Designing a minibinder for ribosome-binding factor A

The surface this binder covers on ribosome-binding factor A from Bradymonadales runs from a helix near the start of the chain, across a set of strands, to a helix and tail near its end. Hydrophobic patches alternate with polar and charged side chains along the way. The binder is a three-helix protein of 81 residues. All structures and binding outcomes here are computed predictions, and none comes from an experiment.

Target sequence: MAHSKRGYKRSTRVAQQLHEVIAMLLLSDVDDPRVQKVQVISVEVSPDLTNAKIFYVMLDQREADPKTQAGLERIEGYLKHEIGKQLDLRYMPHLTFIYDESVERGRHMDELLSNLDIPEEDV

Starting binder: GDEEVKRIVRRMRRELRRIARLIKRDYRAAEEALAEARDELKSALRSFRYPDLTPSQLELIRLYFLISELYAGVRVKRAAQ

Modelled complex:
Amino acid sequence: MAHSKRGYKRSTRVAQQLHEVIAMLLLSDVDDPRVQKVQVISVEVSPDLTNAKIFYVMLDQREADPKTQAGLERIEGYLKHEIGKQLDLRYMPHLTFIYDESVERGRHMDELLSNLDIPEEDV
Amino acid sequence: GDEEVKRIVRRMRRELRRIARLIKRDYRAAEEALAEARDELKSALRSFRYPDLTPSQLELIRLYFLISELYAGVRVKRAAQ
Repeated sequence: MAHSKRGYKRSTRVAQQLHEVIAMLLLSDVDDPRVQKVQVISVEVSPDLTNAKIFYVMLDQREADPKTQAGLERIEGYLKHEIGKQLDLRYMPHLTFIYDESVERGRHMDELLSNLDIPEEDV
Repeated sequence: GDEEVKRIVRRMRRELRRIARLIKRDYRAAEEALAEARDELKSALRSFRYPDLTPSQLELIRLYFLISELYAGVRVKRAAQ
């Protein structure tokens, strides 16, 4: 079964890099209490690399919070600036923050559990 | 130092194995355990200075992502009950 590894690898790689940088920035650099309760759970990047969807949930809440959403949108410029300093991207994708407690998260957990291999010894 | 991060990584790996078993029998208990682990990791991660991360720090970040994905999945499973 053949697929375009180049296109697939680039968007997946960028998604992983964005996930790391955005999660760390939200943990370390942002002091807004409305944003502090955000937990980024995944990032998807469009195949043309123009859009990044940042999926999140809320700590200790089971529903979206408009103030949190507004807070995330307000800091998008700051996040893009910091991402540009840390990652060598041709151009910066638009960041869309999506609150996500969909059924797909349960399916993903089932896959993770079925493939889970946590070594007894640390590497 | 990095030795402390390595100790946290080892402990979290053991905790994740326990939580994986717990998910199979008690979503509520698993969610509570995942939230506690996640809070502990958030505290540890806040001390990291990106982008100069050691391999141990990167592993801890990977565990944080895994815990986050399991947490989101367990919450969905609990809501369906």

Each variant is made from the running best, initially the starting binder, and compared with it. Mutations are always in the binder.

1. What does R10V do in the first helix? Predicted binding is essentially unchanged. Neither arginine nor valine makes lasting contact with the target, which probably explains why losing the charge matters so little. The starting binder stays.

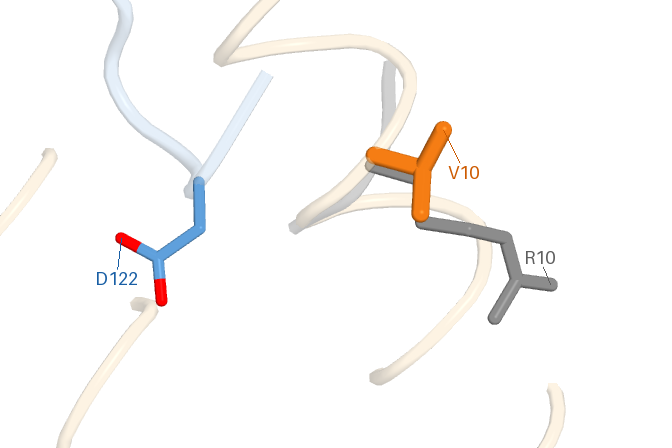
R10V near target D122, with the old side chain in gray, the new one in orange and the target in blue. In every panel, a dashed line is a polar contact in that particular model; the text follows the consensus of the predictions, so the two can differ.

2. How does I61L fare in the third helix? This variant is predicted to bind far better and becomes the running best. Isoleucine rests against target M24, while leucine reaches both M24 and E20. Binder Y50 also trades target Q86 for M24, and binder Y71 meets target V57. The two side chains differ only in branching, so leucine's shape may simply fit the target helix better.

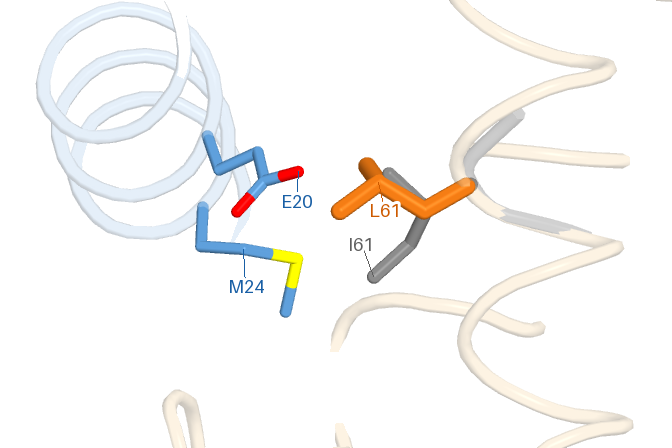
I61L beside target E20 and M24.

3. What about K77I, late in the third helix? It is expected to hurt, so lysine stays. Both side chains lie against target G106 and M109, but only lysine can form the salt bridge to target D110. Losing that pairing is a likely cause, though binder R17 also loses contacts with the target's tail.

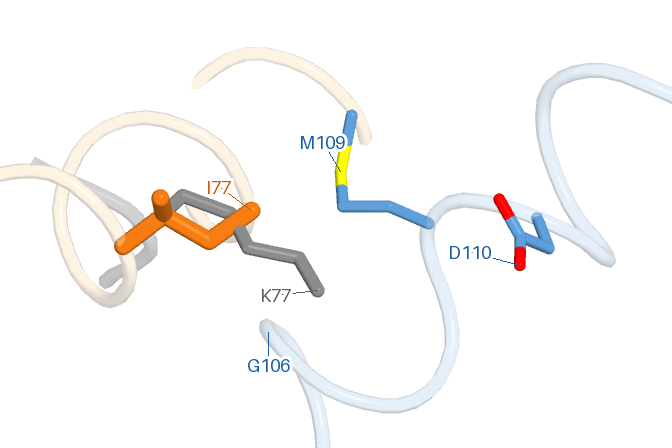
K77I with target G106, M109 and D110.

4. Does F48Q, in the loop after the second helix, make a difference? Predicted binding stays about level, and the mutation is left behind. Phenylalanine only grazes target M24, whereas the glutamine's backbone hydrogen-bonds to target S28. Hydrogen bonds lost at binder R38 and R46 may offset that gain.

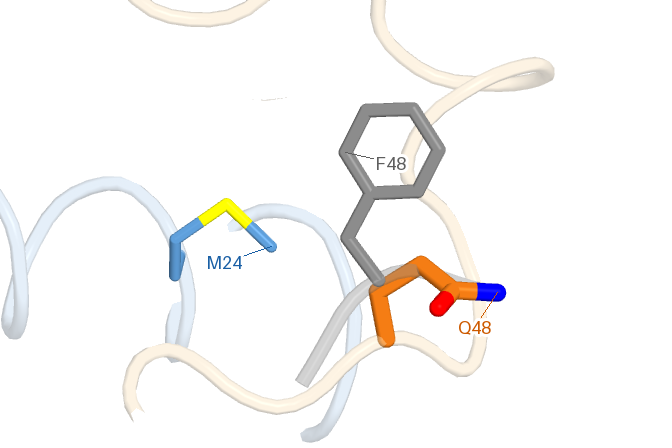
F48Q next to target M24.

5. What happens with E40Y in the second helix? The modelled interface is about as good as before. Neither glutamate nor tyrosine engages the target steadily, so the new ring appears to have nothing to rest on. E40 stays.

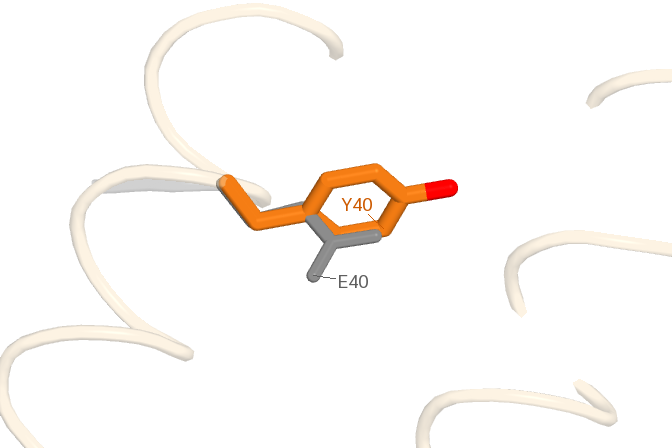
E40Y, with no target residue near enough to show.

6. And R38I, in the same helix? The result is expected to be a stronger binder and takes over as the running best. Arginine hydrogen-bonds to target Q39 and the backbone of target V38. Isoleucine gives up those bonds but keeps contact with target L59, while binder Y64 now bonds to Q39. A compact hydrophobic side chain may suit the neighbouring leucine, with the glutamine satisfied by another partner.

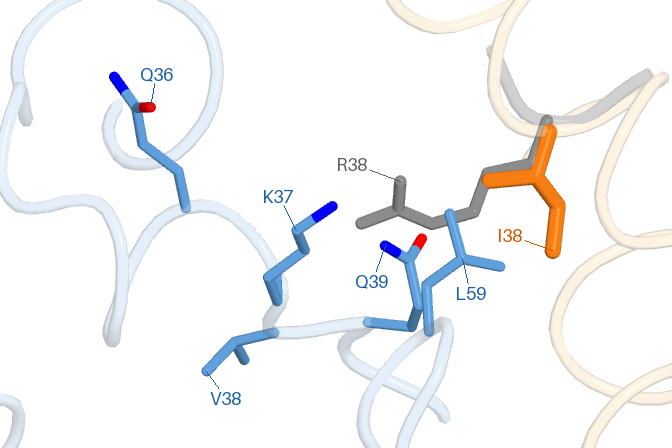
R38I among target Q36, K37, V38, Q39 and L59.

7. What comes of F65I in the third helix? Predicted binding hardly moves, and the running best stands. Phenylalanine covers target H19, E20 and A23, while the smaller isoleucine holds on to H19 and E20. An aromatic ring seems unnecessary here.

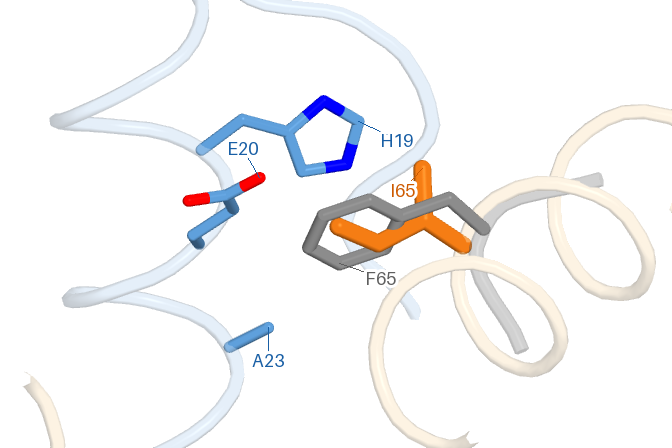
F65I against target H19, E20 and A23.

8. How does the third helix take L61N/E69S/A79W? The variant is predicted to bind far worse and is discarded. Beforehand, binder L61 sits against target E20 and M24, binder E69 hydrogen-bonds to target H108 and touches L112, and binder A79 skims target R62. The variant cannot be placed reliably on the target, so its contacts are unknown. Lost packing at 61 or 69 is plausible, but no single mutation can be blamed.

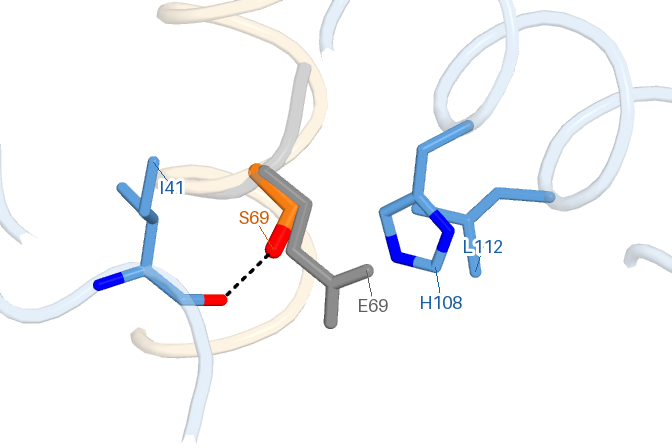
E69S with target I41, H108 and L112.

9. What does R11E/P51S/F65I do across the first helix, loop and third helix? Predicted binding is improved, and all three mutations enter the running best. Where proline only brushes target Q86, S51 settles against it and forms a hydrogen bond through its own backbone. Binder I65 covers target H19, E20 and A23, as phenylalanine does, and position 11 stays off the interface. A more adaptable loop may contribute, and F65I alone is about neutral, but the gain can only be assigned to the set.

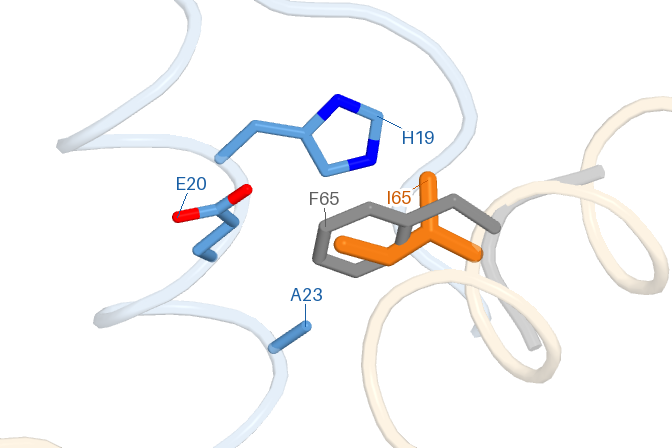
F65I, one part of this variant, beside target H19, E20 and A23.

10. Does R75V in the third helix shift the balance? Predicted binding is much the same, so arginine remains. It hydrogen-bonds to the target backbone at M58 and Q61 and forms a salt bridge with target E101, while valine merely leans on target R62. Relief from repulsion between the two arginines may compensate for the lost bonds.

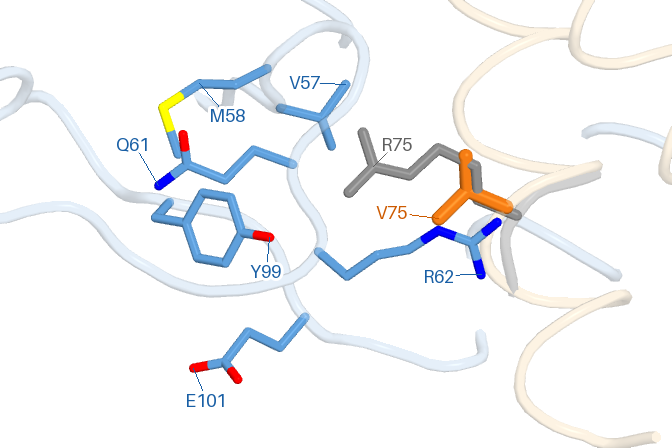
R75V among target residues including M58, Q61, R62 and E101.

11. What follows from I23W/L66Y/V74Y, in the first and third helices? The modelled interface deteriorates, and the set is dropped. W23 keeps contact with target M109 and L113, Y66 adds target L116 and a hydrogen bond to the L112 backbone, and Y74 adds target L113. However, binder R75 and V76 lose their hold on target E101. Together, these large rings may crowd the target helix and displace nearby contacts.

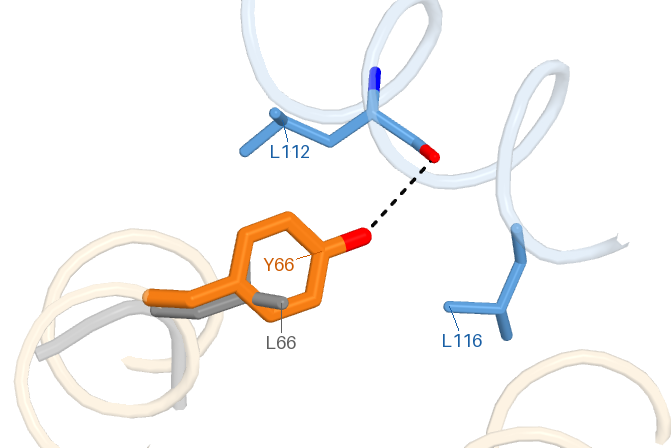
L66Y alongside target L112 and L116.

12. What is the effect of K42A in the second helix? It is expected to make little difference and is not kept. Lysine hydrogen-bonds to the backbone of target Q36, whereas alanine scarcely reaches target L27. That bond appears dispensable, perhaps because water can replace it.

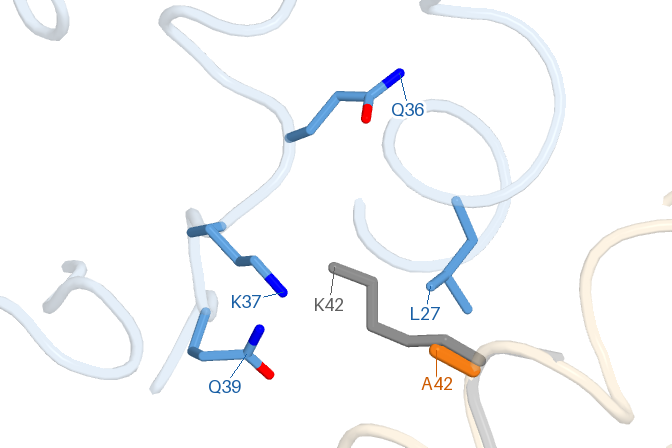
K42A near target L27, Q36, K37 and Q39.

13. How does S68N fare in the middle of the third helix? This variant is predicted to bind about equally well, and serine stays. Asparagine preserves the hydrogen bond to target Q39 and adds packing there, while binder I38 loses touch with that residue. Either small polar side chain seems adequate.

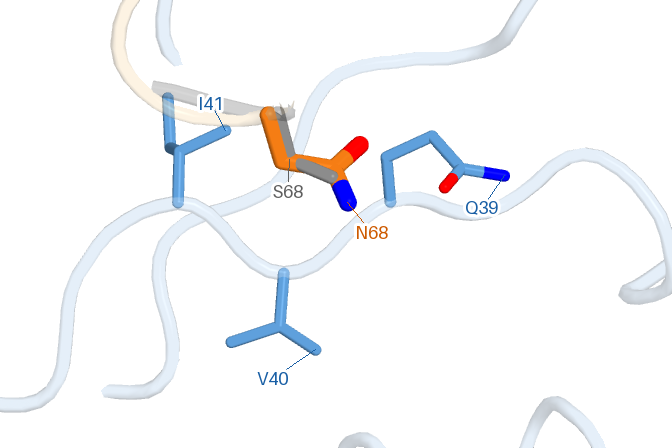
S68N beside target Q39, V40 and I41.

14. What about F48M, back in the loop? Predicted binding is effectively unchanged, as is the running best. Methionine, like phenylalanine, makes only glancing contact with target M24. Since glutamine is also tolerated, this position seems to contribute little.

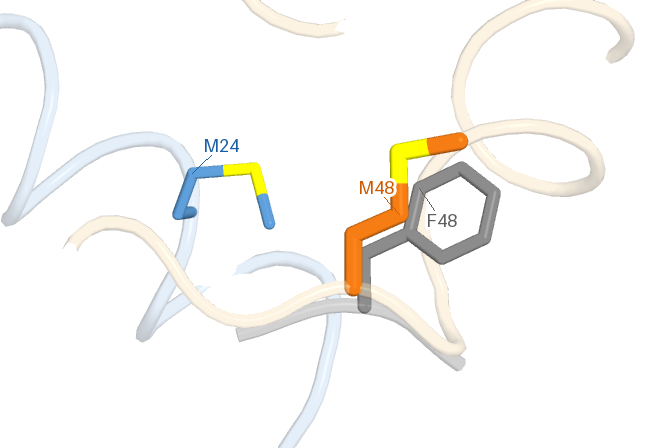
F48M near target M24.

15. And S68Y, in the third helix? The variant is expected to be a weaker binder and is set aside. Tyrosine lies against target Q39 without serine's hydrogen bond, and binder I38 loses contact with target Q39 and L59. Given that asparagine is tolerated, the ring may be too large to keep the bond and leave room for its neighbours.

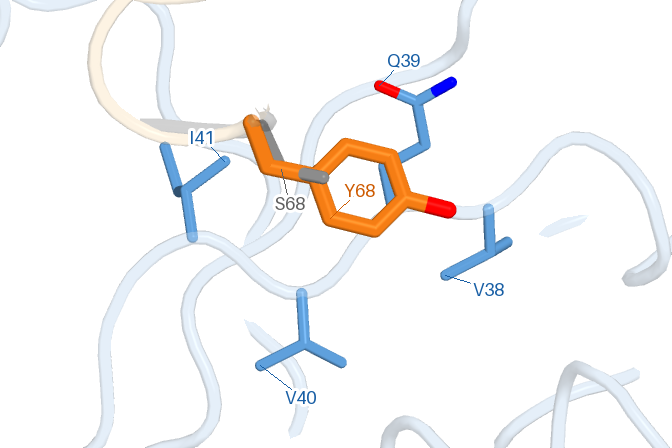
S68Y with target V38, Q39, V40 and I41.

16. What does K42V/L66Y/A79Y do in the second and third helices? Predicted binding is reduced, so none is carried forward. V42 loses the bond to target Q36, while Y66 bonds to the backbone of target L112 and Y79 to target R62. Meanwhile, binder L70, A72 and V76 lose packing against target M109, R105 and S102, respectively, which may outweigh the new bonds. Both variants containing L66Y fare worse, but neither isolates it.

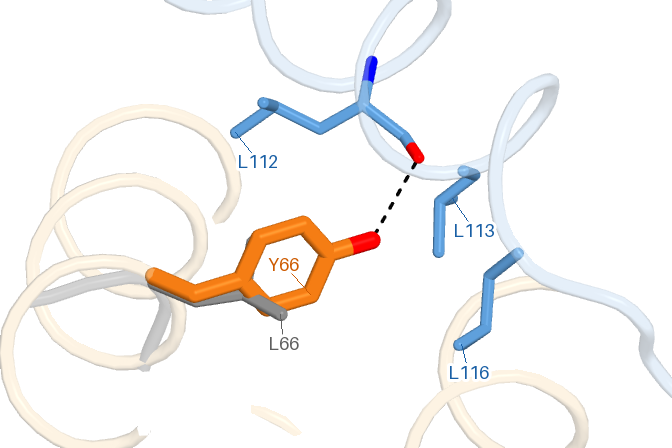
L66Y facing target L112, L113 and L116.

17. Does R17Y in the first helix change things? The modelled interface holds roughly steady, and arginine is retained. Both residues touch target I118, with arginine also reaching target E120 and tyrosine target P119. The tail seems to accept either.

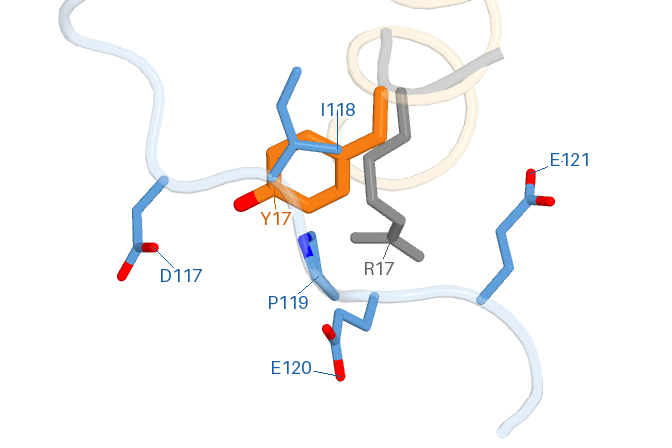
R17Y along the target's tail, from D117 to E121.

18. What happens with A35R in the second helix? It is expected neither to help nor to hurt appreciably, so alanine stays. Alanine hardly reaches target L59 and D60, while arginine contacts both and forms a salt bridge with D60. These added contacts do not explain the flat outcome.

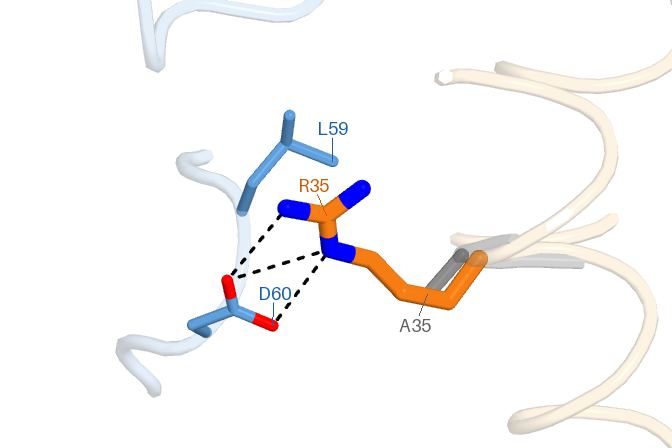
A35R beside target L59 and D60.

19. How does I65S fare in the third helix? It is predicted to bind worse, and isoleucine is kept. Serine retains target H19 but loses E20 and A23, and binder S51 comes away from target Q86. With phenylalanine and isoleucine performing alike, this position probably needs hydrophobic bulk that serine lacks.

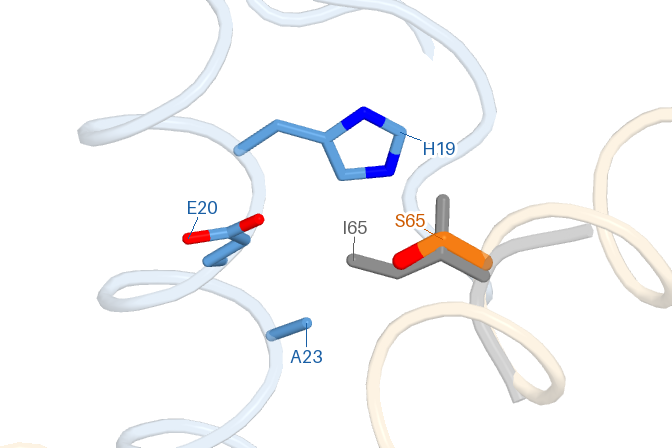
I65S with target H19, E20 and A23.

The overall best is variant 9, which carries R11E/R38I/P51S/I61L/F65I. It is predicted to bind far better than the starting binder, and its interface is modelled with confidence.

Final binder: GDEEVKRIVREMRRELRRIARLIKRDYRAAEEALAEAIDELKSALRSFRYSDLTPSQLELLRLYILISELYAGVRVKRAAQ

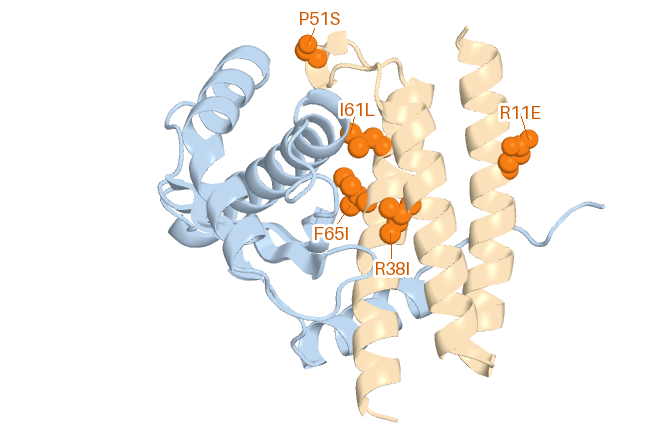
The final complex, with the target in pale blue, the binder in pale orange and side chains that differ from the start as orange spheres.

The predictions favor a binder whose third helix carries most of the interface. Against target H19, E20, A23 and M24, they prefer leucine at binder position 61 and a substantial hydrophobic residue at 65. Over the strands, they favor isoleucine at 38 beside target L59, and a small hydrogen-bonding residue at 68 for target Q39. In the best model, binder I23, L66, L70 and V74 cover the patch formed by target M109, L112 and L113, flanked by binder E69 bonding to target H108 and binder K77 pairing with target D110. Binder S51 reaches target Q86, though its benefit is untested alone.

The changes to avoid, by these predictions, are serine at 65, a bulky ring at 68 and trading away the charge at 77. Combinations that add several aromatics near the target's last helix also fare poorly, as does the set that replaces L61 and E69 with small polar residues and A79 with tryptophan. Extra hydrogen bonds or salt bridges do not reliably improve predicted binding, and side chains that fit their local surface appear to matter more.